# Designing a minibinder for a Bdellovibrionales acylphosphatase

Target acylphosphatase: MSLVLRHYLISGRVQGVGYRAFSQEQAESLGLKGWVRNLNSGEVEILAEGSPFALQEFEKALKEGPASSQVDGLKFVDLSDPMELSGFEVIENGEEPWRKDSFV

Starting minibinder: QFSLLSFTREELEEEVYFMYDYYRGKGATLSELLDKADDYFDYQYNYYKELGFSEEELQVLDERRRFWYDVVKELWRRDNQ

Computed backbone of the complex, before any changes:
Amino acid sequence: MSLVLRHYLISGRVQGVGYRAFSQEQAESLGLKGWVRNLNSGEVEILAEGSPFALQEFEKALKEGPASSQVDGLKFVDLSDPMELSGFEVIENGEEPWRKDSFV
Amino acid sequence: QFSLLSFTREELEEEVYFMYDYYRGKGATLSELLDKADDYFDYQYNYYKELGFSEEELQVLDERRRFWYDVVKELWRRDNQ
């Protein structure tokens, strides 16, 4: 299985509307590994690892979101070095976007 | 920046097997599976086009789409003998 690590920033009415739980549920159904969190900016941030096909299906779901959400934007970048993550977890809120070089 | 346009043939095969199994599990017909192959490559084309990749660089997606059609049809024949 080819693994891609993809980092997402989602903007809109995406906090306080069940977006993180929705994201976790969708990621689990697609076999994706990683995490989701809220950022102080009001964005939702996701790091997801899996096949490019699964990530593309995940993005279709993320653009729709749960019923009370409104997604105004979704941006991502692909990273080539898999982190071999386990599970897909909702994690603690963050102040600034995650950067791969911030992990030593 | 990592780009999916650099995927090897083996990596591309793994993707079509994943797609096929996923949609067959949802009851897709052959026609629907071929449509999903088109969706997969149309998405990549639009994404990399917006990132500034040239038409020449994107030509590989046409070859990969045809390869996926061939694999999907072969898997379908095997499953429906």

All structures and binding effects described here were computed, and none was measured.

## Step 1: M19L

M19, in the binder's first helix, lay against the target's F53. Basically, mutating it to leucine pushed predicted binding sharply downward, and the starting sequence remained the working design. The variant had no reliable placement on the target. Branched leucine may have fitted beside the aromatic ring less easily than flexible methionine.

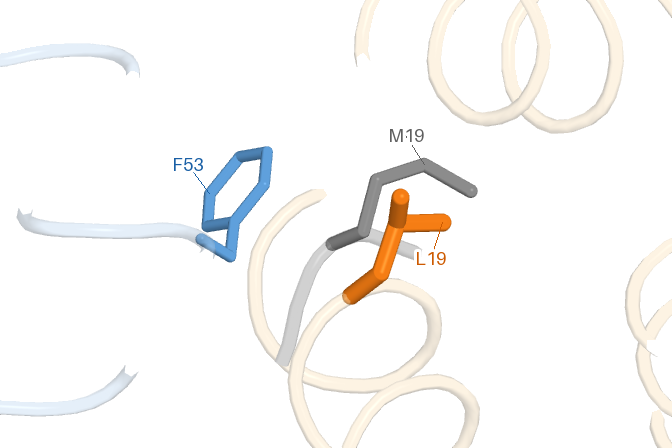
M19L beside target F53, with the old side chain in gray, the new one in orange and target residues in blue. Here and below, any dashes link polar atoms that lie close in one sampled model; the discussion ignores those that don't recur across predictions.

## Step 2: L51Q

L51, in the binder's second helix, had no persistent contact with the target. Relative to the working design, L51Q was predicted to bind worse, and it was dropped. Glutamine made no steady contact either, while binder E14 lost a hydrogen bond to target S2. Any effect was presumably indirect, since the local contacts did not explain it.

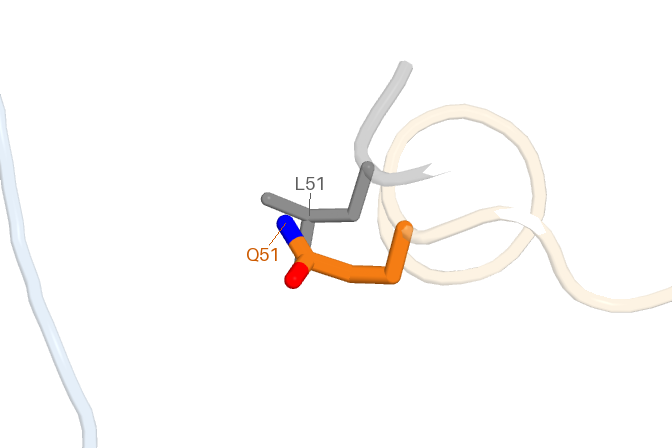
L51Q, with no target residue near enough to be drawn.

## Step 3: F18W

F18, in the binder's first helix, touched the target's M1, F53 and A54. F18W appeared to impair predicted binding and was not kept. The complex could no longer be modelled with confidence, perhaps because the larger indole ring did not fit the space that phenylalanine had filled.

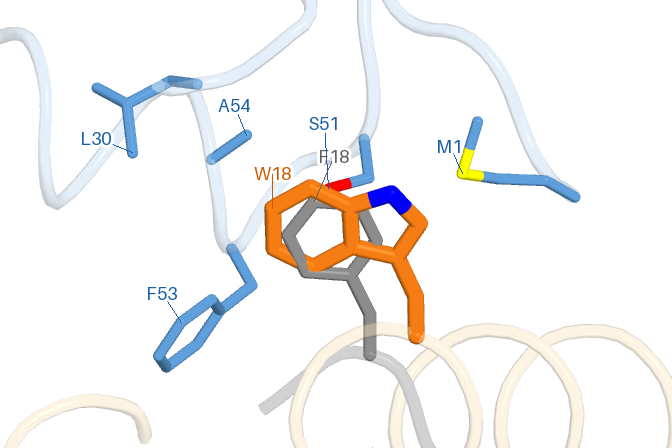
F18W among target M1, L30, S51, F53 and A54.

## Step 4: L4V

L4, in the binder's N-terminal loop, rested on target P52. Once L4V was made, the modelled interaction was strengthened, and this variant became the working design.

Valine still touched P52. Elsewhere, hydrogen bonds formed from binder E15 to target S51, binder Q44 to target Q56, and binder Y47 to target D78. Binder F2 left the target's V4, and binder E14 lost its hydrogen bonding to target S2. The shorter side chain may have let the binder settle into a position that suited both interface helices.

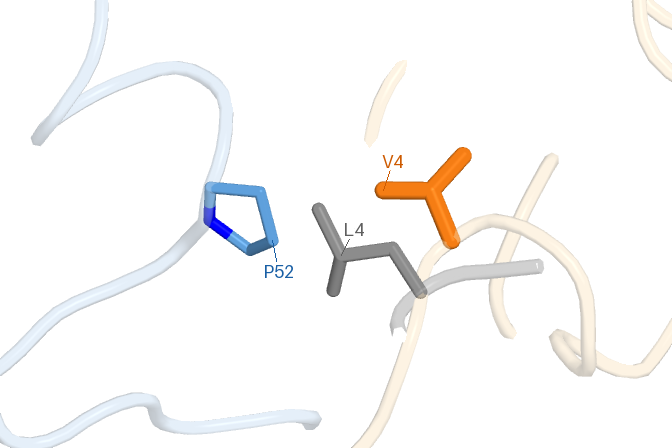
L4V beside target P52, with the old binder overlaid on the new pose.

## Step 5: Y22V

Y22, in the binder's first helix, contacted both L30 and F53 of the target. When valine was put there, predicted affinity fell steeply, and the mutation was discarded. Valine kept the F53 contact but no longer reached L30. A large ring was probably needed to cover this hydrophobic patch, and valine is also a poor helix former.

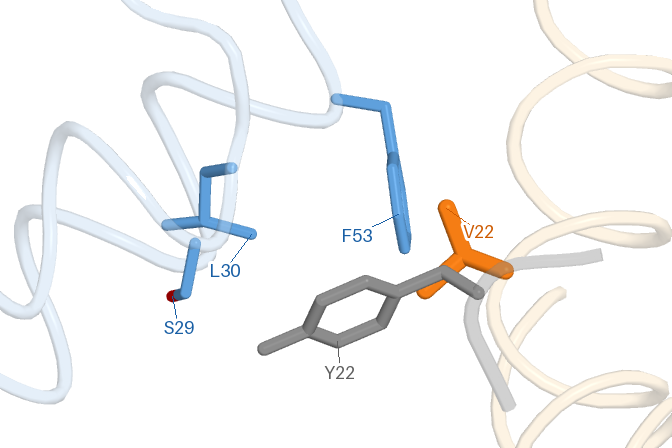
Y22V near target S29, L30 and F53.

## Step 6: S3P

S3, in the binder's N-terminal loop, made no lasting contact with the target. Basically, S3P moved computed binding upward, so it joined L4V in the working design.

Proline nestled against the target's V4 and P52. Binder E14 also gained a hydrogen bond to the backbone of target M1, and binder E15 came to lie against target F53. Proline likely helped by supplying a nonpolar surface, and possibly by stiffening the loop.

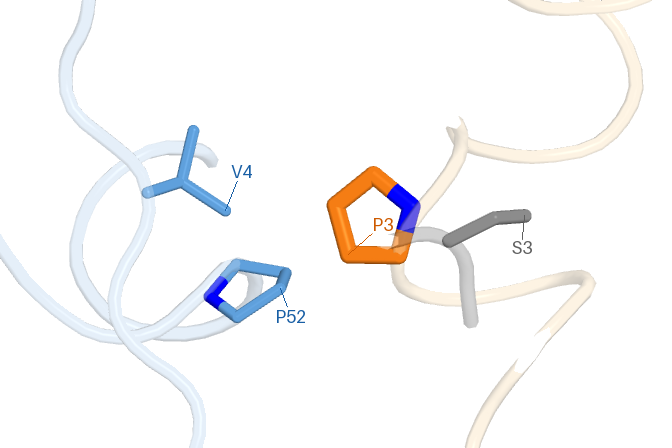
S3P next to target V4 and P52.

## Step 7: E11D

E11, in the binder's first helix, touched target S2. Relative to the working design, E11D was expected to bind far worse, so glutamate stayed.

Aspartate retained the S2 contact and hydrogen-bonded to the backbone of target M1, while the backbone of binder Y40 bonded to target Q56. However, binder P3 left the target's V4, and the hydrogen bonds from binder E15 and Q44 to target S51 and Q56 disappeared. The shorter acid may have drawn the binder out of its better alignment.

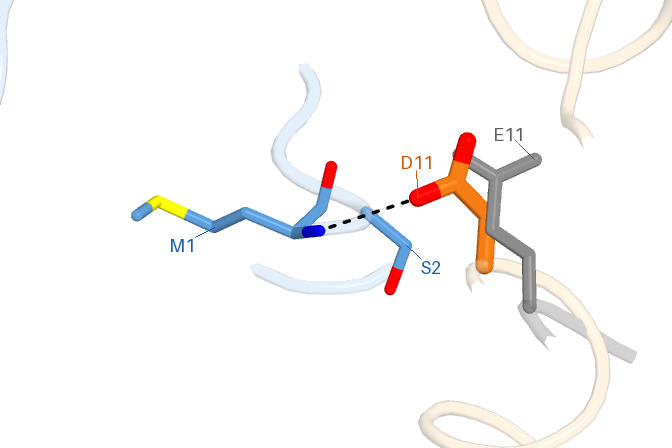
E11D beside target M1 and S2.

## Step 8: E15Q

E15, in the binder's first helix, lay against target P52 and F53 and hydrogen-bonded to target S51 and the F53 backbone. E15Q appeared to impair predicted binding severely and was rejected. No dependable pose emerged. These target residues sit at the start of a helix, where exposed backbone NH groups tend to favor a carboxylate, so losing the charge was a plausible cause.

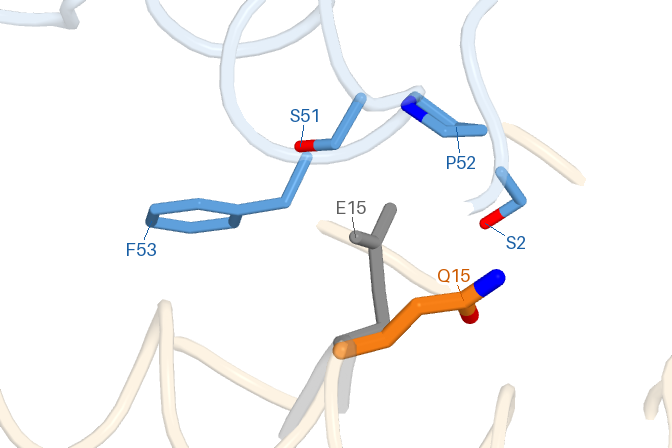
E15Q near target S2, S51, P52 and F53, with the variant overlaid on the earlier design's pose.

## Step 9: Y43K

Y43, in the binder's second helix, leaned on target Q56 and E59 and hydrogen-bonded to E59. Once Y43K was made, the predicted interaction was undermined, and tyrosine was retained.

Lysine touched only Q56 and formed no salt bridge with E59. Like charges also came close, with binder K36 near target K60 and binder D39 near target E57. The site seemed to prefer a broad ring with a hydroxyl to a flexible positive side chain.

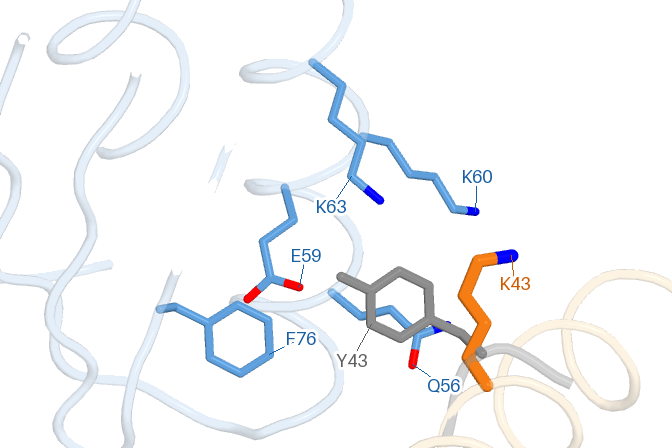
Y43K among target Q56, E59, K60, K63 and F76.

## Step 10: Y47E

Y47, further along the binder's second helix, rested on target F76 and hydrogen-bonded to target D78. When glutamate replaced it, computed affinity dropped heavily, and the working design was left unchanged. The variant could not be placed with confidence. The mutation removed an aromatic partner for F76 and probably set a negative charge close to D78.

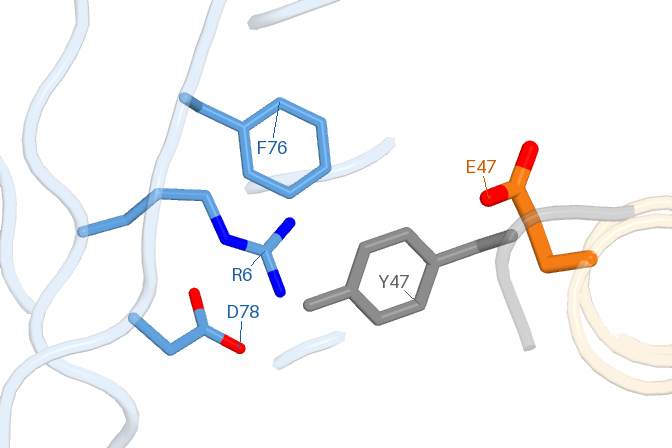
Y47E near target R6, F76 and D78.

## Step 11: Y47H

Binder Y47, with its contacts to target F76 and D78, was next changed to histidine. Basically, Y47H sent predicted binding downward, and it was set aside.

Histidine kept the F76 contact but not the hydrogen bond to D78. Contacts shifted elsewhere too: binder P3 moved from the target's V4 to D78, and binder E15 lost its hydrogen bond to target S51. Taken with Y47E, this suggested that a ring preserved part of the interaction, while tyrosine's length and hydroxyl were needed to reach D78.

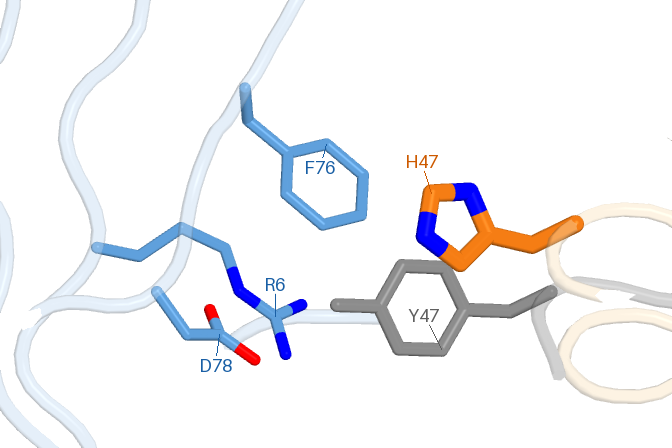
Y47H near target R6, F76 and D78.

## Step 12: M19L

M19L was tried again, now alongside S3P and L4V, with methionine still touching target F53. Relative to the working design, the variant was predicted to bind worse and was not adopted. This time leucine was modelled against F53, so no lost contact explained the result. Both attempts were consistent with methionine's shape suiting the site better.

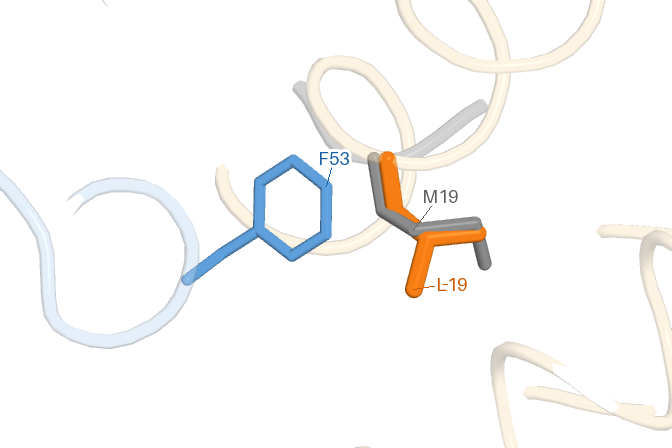
M19L beside target F53.

## Step 13: F7A

F7, in the loop before the binder's first helix, contacted target S2 and P52. F7A appeared to improve predicted binding and was carried forward with S3P and L4V.

Alanine touched target M1 instead, and binder E11 and E15 gained contacts with M1 as well. Removing the bulky ring may have made room for the target's N-terminus. That apparently outweighed binder F18 losing contact with target S51 and binder K36 approaching the like-charged target K60.

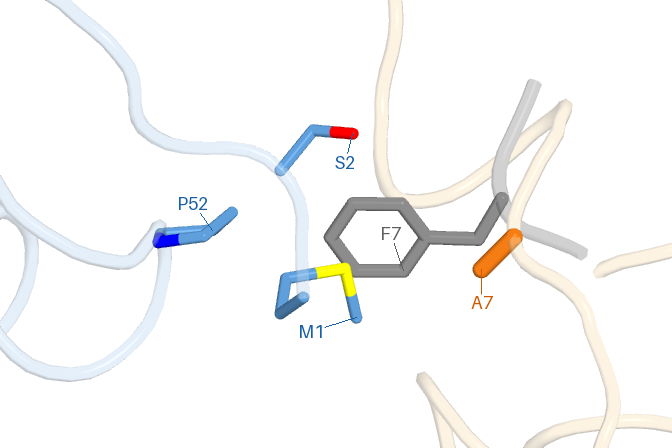
F7A near target M1, S2 and P52.

## Step 14: Y40F

Y40, in the binder's second helix, sat against target P52 and F53. Once Y40F was made, the modelled interaction remained about as strong as before, and the working design kept its tyrosine. Phenylalanine held the same contacts, and binder P3 picked up one with target M1. The ring seemed to do the work here, with little help from the hydroxyl.

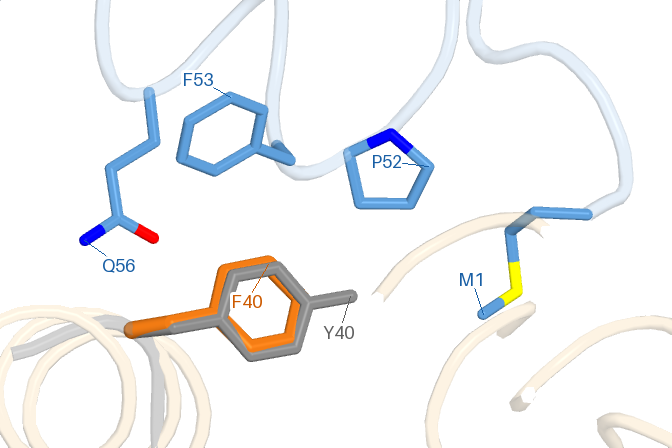
Y40F among target M1, P52, F53 and Q56.

## Step 15: Q44L

Q44, in the binder's second helix, hydrogen-bonded to target Q56. When leucine was put in its place, predicted affinity fell sharply, so glutamine stayed.

Leucine found no steady partner. Binder Y40 made new contacts with target Q56 and the F53 backbone, but the backbone of binder D39 lost its bond to Q56, and binder F18 and Y22 lost touch with target A54 and F53, respectively. The glutamine pairing may have helped hold both helices in register.

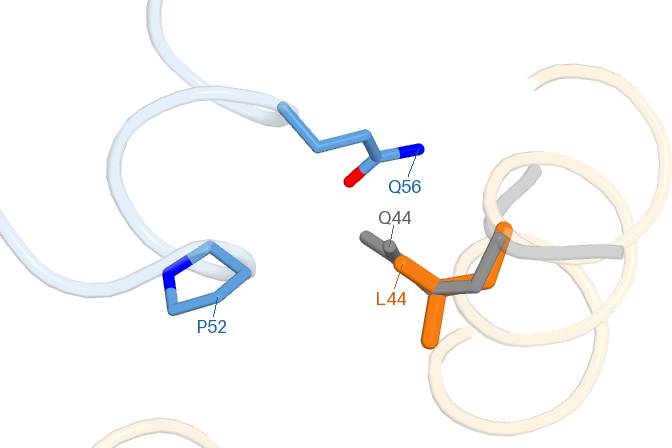
Q44L near target P52 and Q56.

## Step 16: E15Q

E15Q was revisited with F7A present. Binder E15 now touched target M1 and F53 and still hydrogen-bonded to target S51 and the F53 backbone. Basically, the mutation drove computed binding far downward, and it was rejected again.

Glutamine preserved the hydrogen bonds but lost the packing against M1 and F53. A neutral amide generally accepts hydrogen bonds more weakly than a carboxylate, so both attempts pointed toward the charge as the important feature.

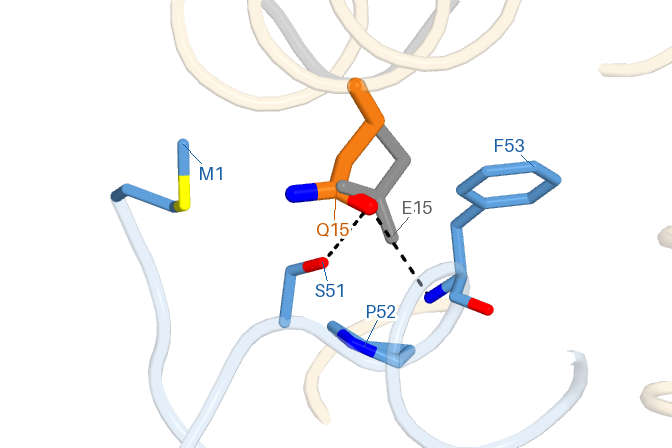
E15Q among target M1, S51, P52 and F53.

## Step 17: R66E

R66, in the binder's third helix, had no stable contact with the target. Relative to the working design, R66E was expected to bind about the same, and it was not taken up. Glutamate made no steady contact either, so the charge reversal was probably too remote to matter.

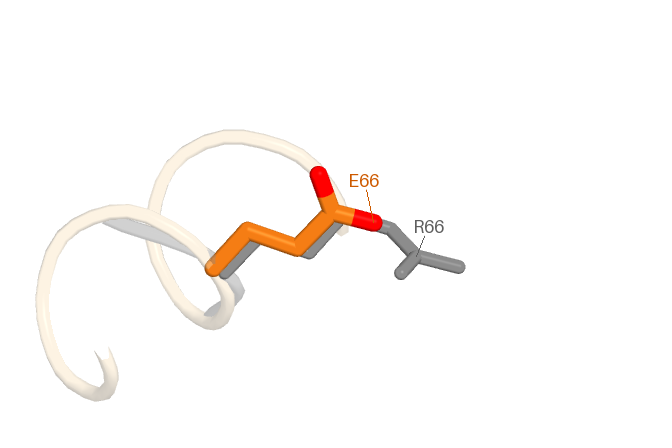
R66E, with no target residue close enough to be shown.

## The final design

The best design carried S3P, L4V and F7A, all in the binder's N-terminal loop. It had a confidently modelled interface and was predicted to bind far better than the starting sequence.

Final minibinder: QFPVLSATREELEEEVYFMYDYYRGKGATLSELLDKADDYFDYQYNYYKELGFSEEELQVLDERRRFWYDVVKELWRRDNQ

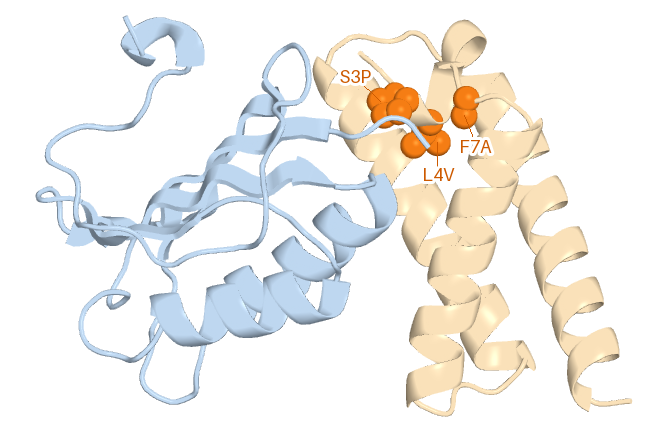
The final complex, with the target in pale blue, the binder in pale orange and the mutated side chains as orange spheres.

## What the target wanted from a binder

Around the target's P52 and F53, the predictions favored close hydrophobic packing from binder F18, M19, Y22 and an aromatic ring at position 40, either tyrosine or phenylalanine. Binder Y23 also contacted target F53 and E57 but was never varied. Near the target's M1, V4 and P52, compact nonpolar side chains did best: binder P3, V4 and A7.

The favored polar contacts were specific. Binder E15 capped the target helix beside S51 and F53, and binder Q44 paired with target Q56. Binder Y43 reached target R6 and E59, while binder Y47 combined packing on target F76 with a hydrogen bond to D78.

The predictions argued against neutralizing binder E15, shortening E11 or Y22, enlarging F18, putting leucine at 19 or 44, and giving up the tyrosines at 43 and 47, especially for an acid at 47. Away from the interface, they tolerated a charge reversal at binder position 66 but disfavored glutamine in place of L51.